# Nanobody variants against ribosomal protein bL21

The target is the bacterial large ribosomal subunit protein bL21.

Target sequence: MYAIVEIAGLQYKVEKDQQLFVNRLAGEAGDEVKFDRVLLTDNGTITVGAPVIDGVTVVAKIVEHVKGDKVIVFKKKRRKGYQKSNGHRQQFTKIEVASIG

Starting nanobody, numbered sequentially along the chain: EVQLVESGGGLVQPGGSLRLSCAASGFALSFNNVSWVRQAPGKGLEWIGRIAYNGGTKYNPSLKSLVTISRDNSKNTLYLQMNSLRAEDTATYYCAKALWHAGSDGRITRYFAYWGQGTTVTVSS

Computed backbone of the complex, before any changes:
């Protein structure tokens, strides 16, 4: 069984016990998060929400908060040839899916 | 089912000490964060602190010098040691497990989803 769930503005295909990285969530490692925006489930029969499926949630545990690899941001400039190369690290939360239903 | 049962409350003299217990069932303390909170008569809830799944503790800064949170994973039991108790520490003490909720509007809120019945501590001469 899998579900399509919207987490922090993005959609993810999730299964029970799967670990995945999502955009930074509130909370700390060891906390549980319940997600209500379940768009689709498939347990052999596909159920599709309009836009979400009422009464279906995904519960996940926060494993850790991490920063991703640095992303070099190029300033496209016509005036000065100065380029500032700063690492911007997108913040993520690793979660483990505990239940779908 | 998730259950939390507090015990160890009672009458204690000012300046005394008391150790409260919280027996957890339906989940393992070694994989979850659990808090102690209290409510004095006629007052709102006051967060005391929490022990994280890995054993790390955090405390309300105003109570940090008076309390210590610990656990025994083999008994799945959480403890609150309180020292130098004062009349203002009279309250019902709860252990509680939080859940973060990402609602249908995408907002994430925190609430304590599971509570014990509480154990009452009275500090009086």
């Amino acid at each position: 069984m899998y579900a399509i769930v919207e987490i922090a503005g993005l959609q993810y295909k999730v299964e029970k016990d799967q670990q995945l990285f999502v955009n930074r969530l509130a909370g700390e490692a060891g906390d549980e998060v319940k997600f209500d925006r379940v768009l689709l489930t498939d347990n052999g029969t596909i159920t599709v929400g309009a836009p979400v499926i009422d009464g279906v949630t995904v519960v996940a545990k926060i494993v850790e908060h991490v920063k991703g690899d640095k992303v070099i941001v190029f300033k496209k400039k016509r005036r000065k040839g100065y380029q500032k190369s700063n690492g911007h690290r997108q913040q993520f939360t690793k979660i483990e899916v505990a239940s779908i239903g | 089912e998730v259950q939390l049962v507090e015990s160890g409350g009672g009458l204690v003299q000012p300046g005394g000490s008391l150790r409260l217990s919280c027996a957890a069932s339906g989940f393992a303390l070694s994989f979850n964060n659990v808090s102690w909170v209290r409510q004095a008569p006629g007052k709102g809830l006051e967060w005391i602190g929490r022990i994280a799944y890995n054993g790390g503790t955090k405390y309300n800064p105003s109570l940090k010098s008076l309390v210590t949170i610990s656990r025994d994973n083999s008994k799945n039991t959480l403890y609150l040691q309180m020292n130098s108790l004062r009349a203002e520490d009279t309250a019902t003490y709860y252990c509680a497990k939080a859940l973060w909720h990402a609602g249908s509007d995408g907002r994430i809120t925190r609430y304590f989803a599971y509570w014990g019945q509480g154990t009452t501590v009275t500090v009086s001469s």

All structures and binding effects described here are computed, and however plausible, none has been measured.

## 1. F31T and Y53S

The binder's F31, in CDR1, makes a backbone hydrogen bond to target K61, while Y53, in CDR2, rests against target A29 and G30. Both rings give way to small hydroxyl side chains.

The variant ranks better than the starting design and becomes the reference. T31 keeps the backbone bond and adds another hydrogen bond to target K61, whereas S53 only grazes A29 and G30. The added bond is a plausible source of the gain, though the two edits are not separated.

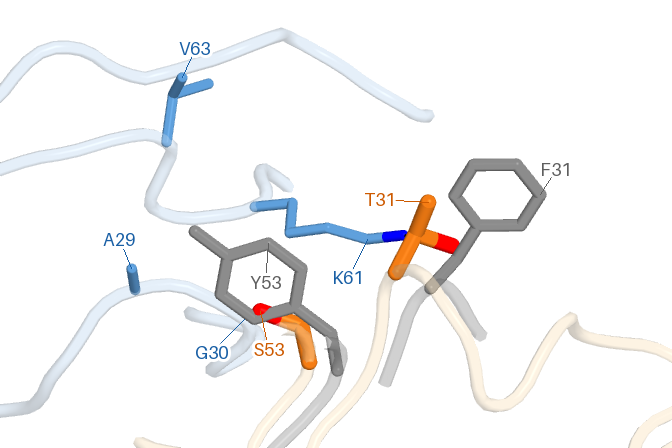
F31T and Y53S beside target A29, G30, K61 and V63, with old side chains in gray, new ones in orange and target residues in blue. Only one of the repeated predictions is pictured each time, with dashes for its possible hydrogen bonds; only those that persist from model to model count as bonds in the text.

## 2. L99H and S104G

Both edits fall in CDR3, where L99 lies across the target strand at E32, V33 and K34, and S104 makes a backbone hydrogen bond to target R37.

This pair comes out far behind in the prediction, and the binder can no longer be placed reliably. A polar ring may suit the strand less well than leucine, and glycine may loosen the loop. Neither edit is kept.

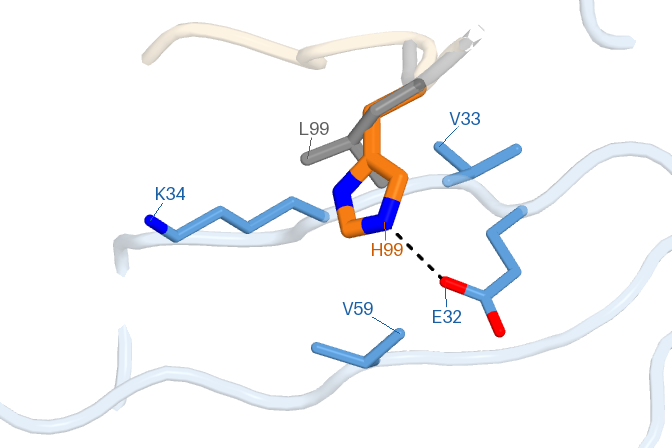
L99H with target E32, V33, K34 and V59.

## 3. L99V and S104W

At the same positions, the leucine covering target E32 through K34 shortens to valine, and the serine bonded to target R37 grows into tryptophan.

The variant is predicted to bind more tightly and takes over as the reference. V99 still meets target E32 and K34 but no longer V33, and W104 retains the backbone bond. Elsewhere, binder Y114 gains a hydrogen bond to target E32. Valine favors an extended backbone, which could suit this stretch of CDR3 as it pairs with the target strand, but either edit might be responsible.

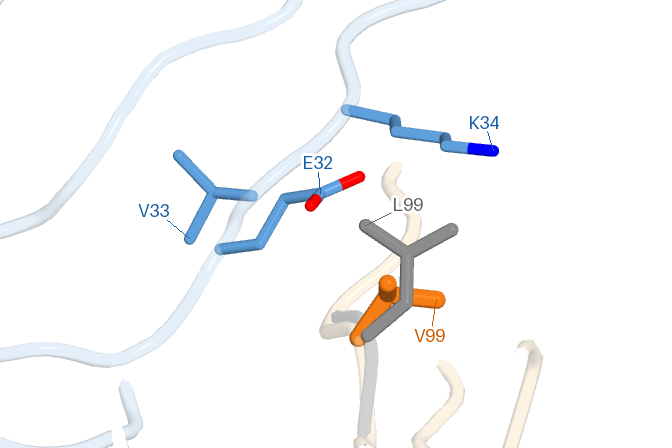
L99V against target E32, V33 and K34.

## 4. N32L and V99D

Binder N32, in CDR1, only brushes target G30 and K61, while V99 sits against target E32 and K34.

With leucine and aspartate in their places, the design ranks far worse, and both edits are dropped. No dependable complex emerges. Aspartate would bring a negative charge next to target E32 and remove a nonpolar contact, although the leucine could also disturb CDR1.

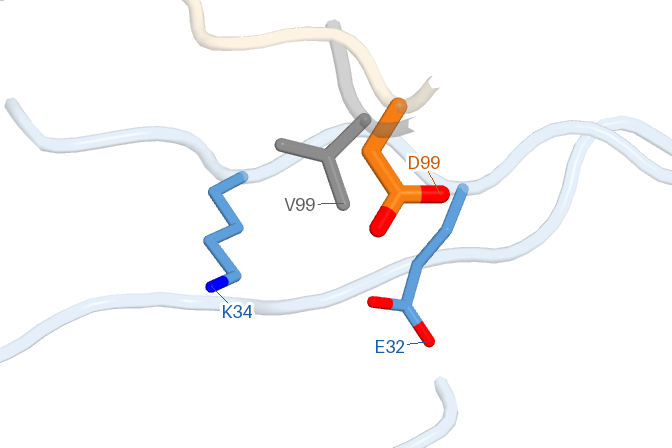
V99D near target E32 and K34.

## 5. A98I

A98, near the start of the binder's CDR3, has only marginal contact with target E32. Isoleucine adds branched bulk.

The edit is computed to be strongly unfavorable and leaves the binding mode uncertain, so alanine stays. With so little direct contact to lose, the likelier problem is that a larger side chain distorts the base of the loop.

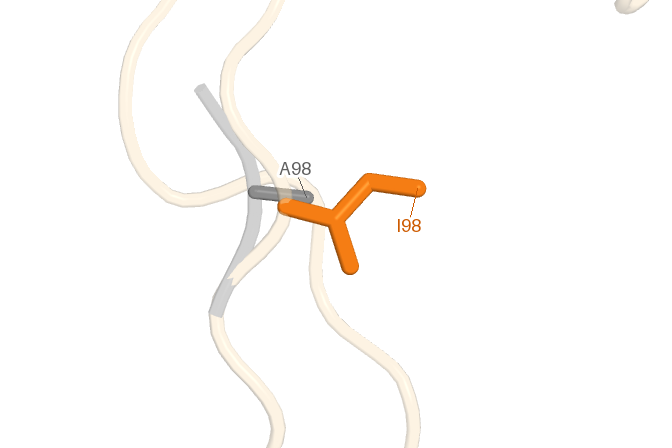
A98I, with no target residue close enough to be drawn.

## 6. V99L

Binder V99, in contact with target E32 and K34, returns to leucine while W104 stays in place.

The variant comes out behind in the prediction. Leucine reaches target V33 again, but the hydrogen bond from binder Y114 to target E32 disappears. This isolates a benefit of valine, which is retained: the shorter side chain apparently lets Y114 settle against the glutamate, and that may be worth more than the extra packing.

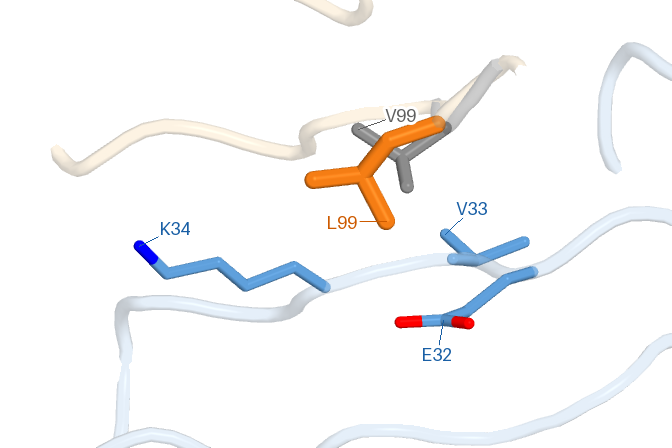
V99L alongside target E32, V33 and K34.

## 7. N33R and K58Y

In CDR1, N33 hydrogen-bonds to target D31 and the backbone of A29, and lies against G30, with which it also shares a backbone bond. K58, in CDR2, scarcely reaches target E28.

Predicted binding is much weaker, with no trustworthy placement of the binder, and the reference stands. Arginine is probably too long to reproduce the close polar contacts of asparagine, though a cost from K58Y cannot be excluded.

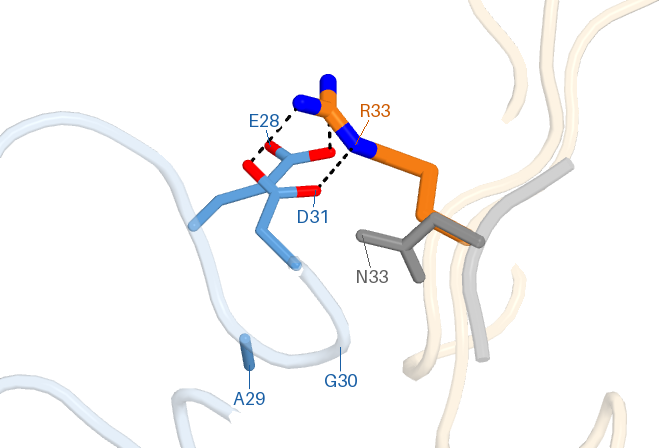
N33R with target E28, A29, G30 and D31.

## 8. A102V and Y111R

In CDR3, A102 pairs its backbone with target K34 and D36 and touches F35. Binder Y111 makes only glancing contact with target K34.

The combination ranks far worse and is set aside. V102 preserves the alanine's contacts, but R111 finds no stable partner, and binder Y114 loses its bond to target E32. Arginine may be unwelcome near the positive target K34, or valine may crowd the paired backbones.

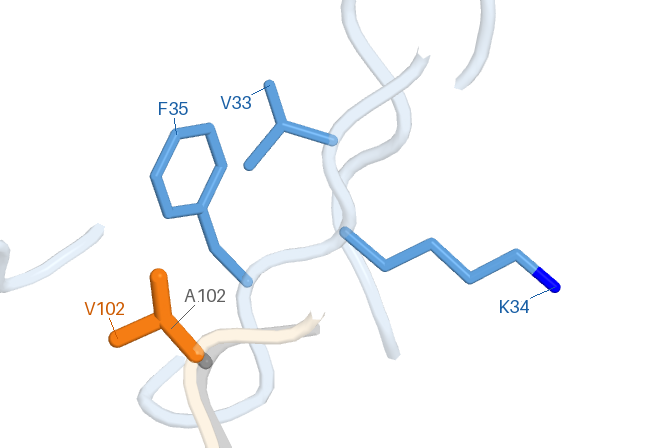
A102V beside target V33, K34 and F35.

## 9. T31V and S53P

Binder T31 is hydrogen-bonded to target K61, and S53 skims target A29 and G30. Each edit removes a hydroxyl.

The variant is predicted to bind more weakly, so threonine and serine remain. V31 leans on target K61 without the hydrogen bonds, P53 sits more closely on A29 and G30, and binder N33 picks up contact with target E28. Since valine is nearly the shape of threonine, the lost polar contacts are a reasonable explanation, but proline may also strain CDR2.

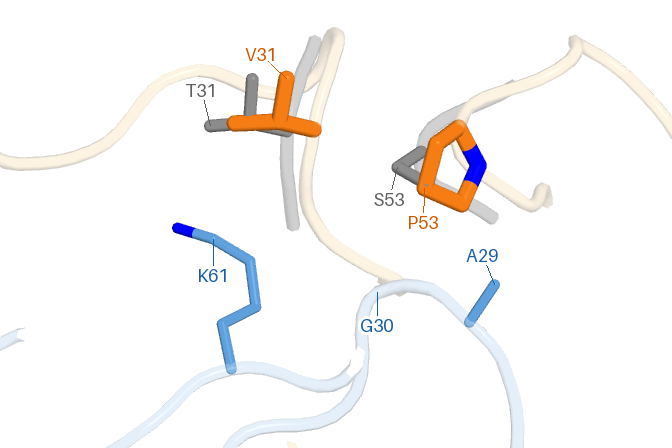
T31V and S53P near target A29, G30 and K61.

## 10. A102R and W104S

Binder A102, which touches target F35 between its backbone bonds to K34 and D36, becomes arginine. W104, with its backbone bond to target R37, reverts to serine.

These edits come out ahead in the prediction, and both enter the reference. R102 keeps the backbone pairing and now lies against target L25 and V33 as well as F35, while S104 bonds just as tryptophan did. No salt bridge appears, so any benefit from arginine probably comes from its long side chain reaching across this nonpolar patch.

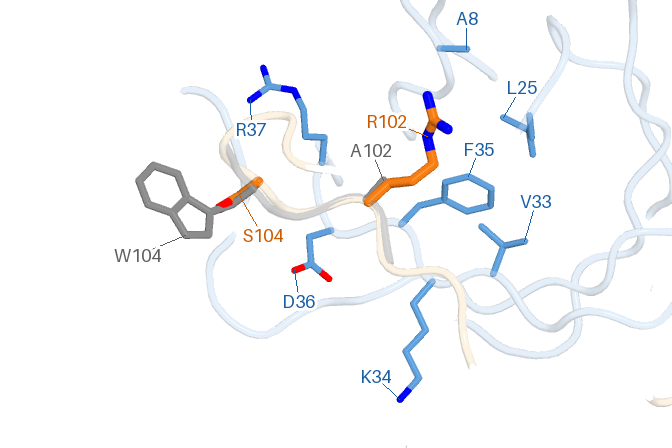
A102R and W104S among target A8, L25, V33, K34, F35, D36 and R37.

## 11. W100F and R102I

W100, in CDR3, nestles against target A26, G27, D31 and V33, hydrogen-bonds to D31, and pairs its backbone with E32 and K34. Binder R102 spans target L25, V33 and F35.

Shrinking both is computed to be highly unfavorable, and neither edit survives. F100 keeps the packing and backbone pairing but, lacking the indole NH, loses the bond to target D31. I102 holds its backbone bonds and target F35, yet falls short of L25 and V33. Both losses could contribute.

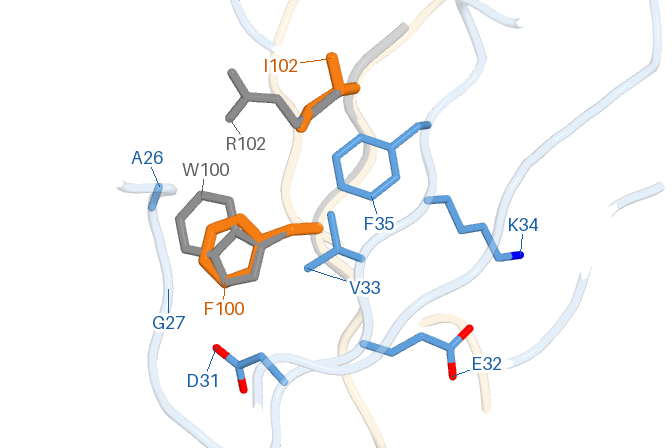
W100F and R102I with target A26, G27 and D31 through F35.

## 12. G103Y and Y114K

Binder G103 sits at the fringe of target D36 and R37. Y114, at the end of CDR3, both rests on target E32 and hydrogen-bonds to it.

The variant ranks worse, leaving the reference unchanged. Y103 remains peripheral, K114 makes no lasting contact, and binder W100 loses its contact with target V33. A lysine might seem a natural partner for glutamate, but here it appears unable to replace the tyrosine's ring and hydroxyl.

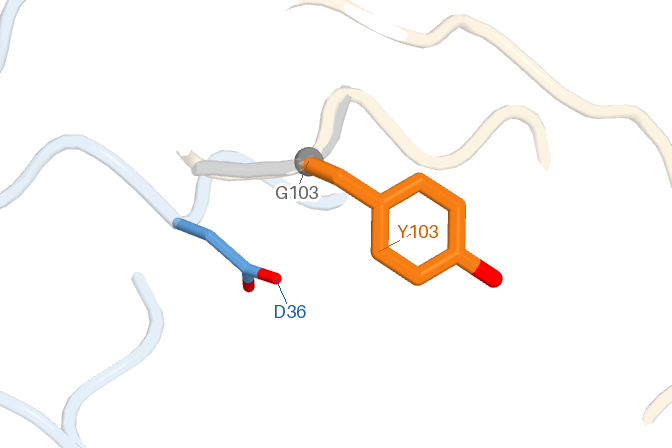
G103Y next to target D36.

## 13. V99L and R102L

Leucine replaces both binder V99, which meets target E32 and K34, and binder R102, which covers target L25, V33 and F35.

The prediction puts this variant far behind, and it is not carried forward. L99 touches the same residues as valine, while L102 keeps the backbone bonds and target F35 but gives up L25 and V33. V99L alone carries a smaller penalty in variant 6, which suggests that the shorter reach at 102 adds to the cost.

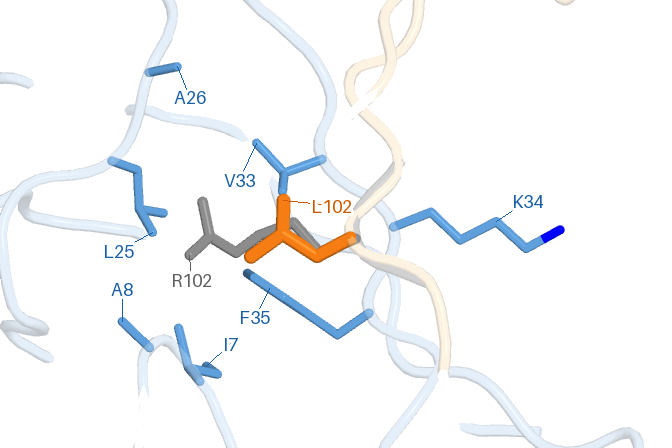
R102L among target I7, A8, L25, A26, V33, K34 and F35.

## 14. N33V and A98D

In the current reference, binder N33 hydrogen-bonds along target E28, A29, G30 and D31, whereas A98 hardly meets target E32.

The pair ranks far worse and is discarded, with no well-defined complex to inspect. Valine cannot make the amide's hydrogen bonds, and aspartate adds bulk and negative charge near target E32. Either might be enough.

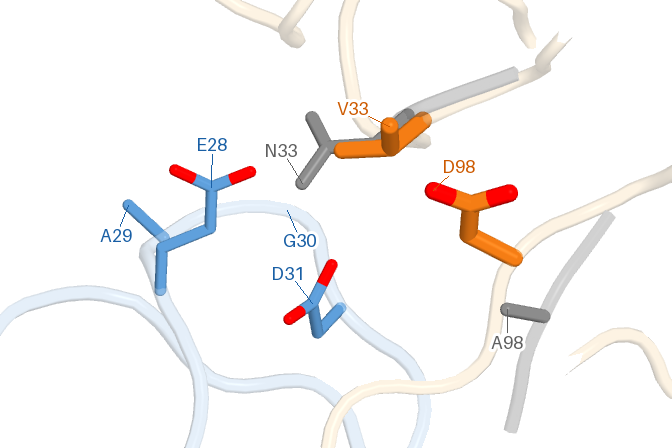
N33V and A98D laid onto the earlier design's pose, with target E28, A29, G30 and D31.

## 15. H101L

H101, in CDR3, lies against target K34 and D36 and hydrogen-bonds to the aspartate. Leucine is comparable in size but nonpolar.

This single edit is predicted to weaken binding greatly, and the binder's position becomes uncertain. Histidine stays. Its flat, polar ring and its bond to target D36 probably suit these charged neighbors in a way that hydrophobic bulk cannot.

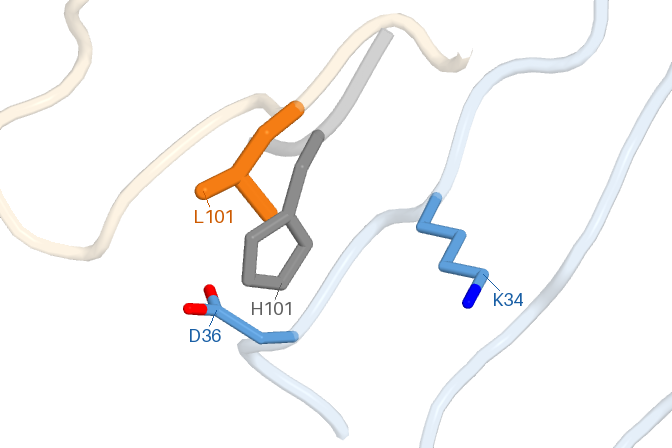
H101L beside target K34 and D36.

## 16. V99H and H101K

Binder V99, against target E32 and K34, becomes histidine, and H101, bonded to target D36, becomes lysine.

The result is computed to be very unfavorable, without a reliable docking geometry, so the reference holds. Lysine could in principle pair with target D36, but it would also sit near target K34. Histidine at 99 also features in variant 2, though in neither case is its effect isolated.

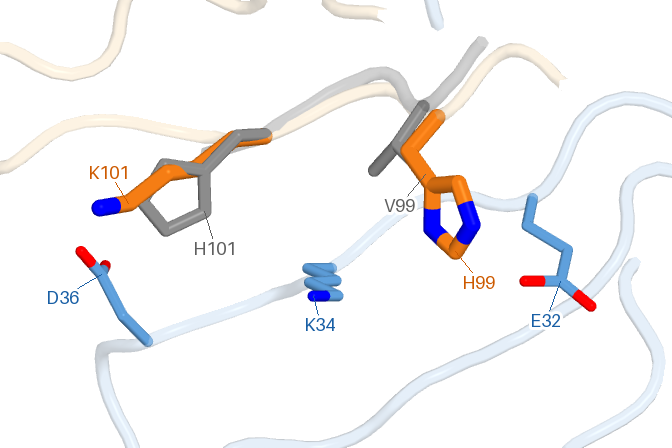
H101K and V99H with target E32, K34 and D36.

## 17. R50P

The binder's R50, in CDR2, forms a salt bridge with E28 in a target loop.

With proline here, the design comes out far behind in the prediction, and arginine is kept. P50 has no persistent target contact, and binder N33 also loses its bond to target E28. A new hydrogen bond from binder S53 to the backbone of target A29 does not compensate. The missing charge pair likely matters, and proline may also distort the binder's own strand.

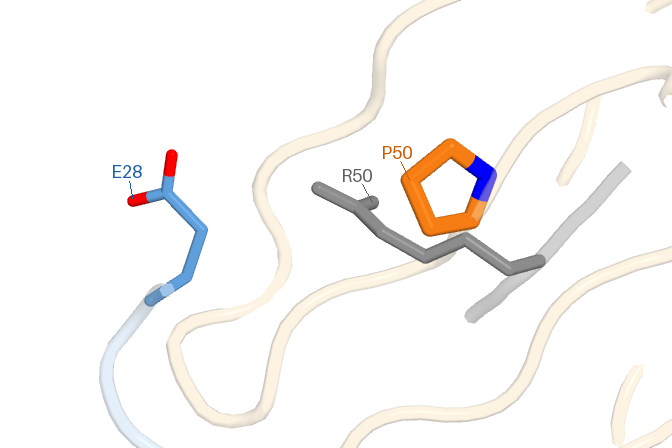
R50P and target E28.

## 18. G103Y

Binder G103, only lightly in touch with target D36 and R37, becomes tyrosine, this time with Y114 intact.

The variant ranks better and becomes the reference. Y103 still only grazes the same residues, so the contacts do not explain the gain; replacing glycine may stiffen the loop. The comparison does point to Y114K as the liability in variant 12.

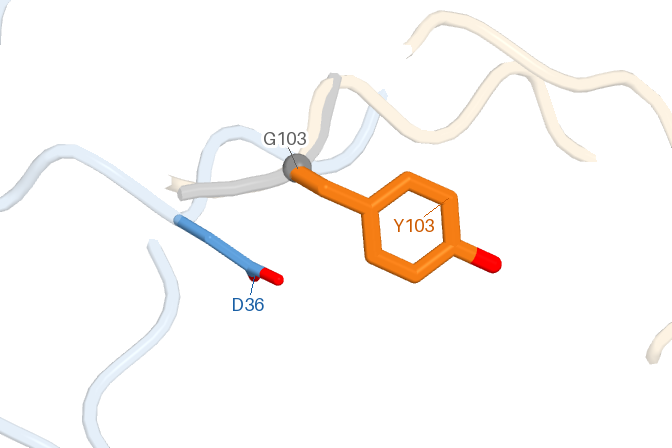
G103Y shown with target D36.

## 19. Y103T and Y111Q

Two CDR3 tyrosines become smaller polar residues: Y103, at the edge of target D36 and R37, and Y111, which just reaches target K34.

The variant is predicted to bind far more weakly, yields no convincing placement, and is not kept. Such light contacts hardly account for so large an effect. One or both rings may instead support the shape of CDR3.

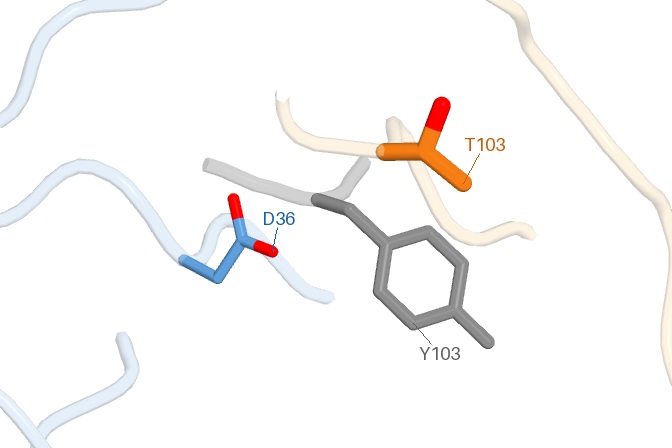
Y103T near target D36.

## The final design and what bL21 wants

The best design overall is variant 18, which carries F31T, Y53S, L99V, A102R and G103Y. It ranks far better than the start, and its interface is predicted with confidence.

Final sequence: EVQLVESGGGLVQPGGSLRLSCAASGFALSTNNVSWVRQAPGKGLEWIGRIASNGGTKYNPSLKSLVTISRDNSKNTLYLQMNSLRAEDTATYYCAKAVWHRYSDGRITRYFAYWGQGTTVTVSS

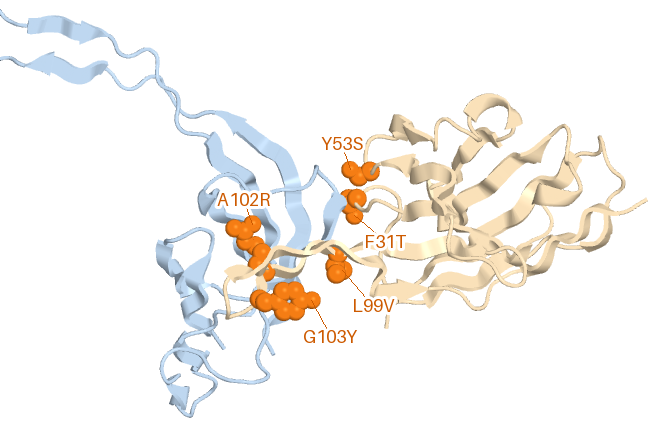
The whole final complex, with the target in pale blue, the binder in pale orange and side chains that differ from the start as orange spheres.

The predictions favor a CDR3 that pairs its backbone, through positions 100 and 102, with target E32, K34 and D36. Along that stretch they prefer a compact valine at 99, a tryptophan at 100 that both packs and bonds to target D31, and a histidine at 101 for target D36. At 102 they favor arginine, long enough to reach target L25 as well as F35.

Polar contacts surround this core. Binder R50 pairs with target E28, binder K97 and Y114 hold target E32, and binder N33 ties into target A29 through D31. A threonine at binder position 31 supplies hydrogen bonding to target K61. Position 104 keeps its backbone bond to target R37 as either serine or tryptophan.

Single edits argue against isoleucine at 98, leucine at 99 or 101, and proline at 50. Paired edits suggest, less directly, avoiding polar or charged residues at 99, shorter aliphatic ones at 102, and replacements for binder N33, W100 or Y114. The predictions also favor keeping A98, Y103 and probably Y111, which make little contact with the target but may hold the binding loop in shape.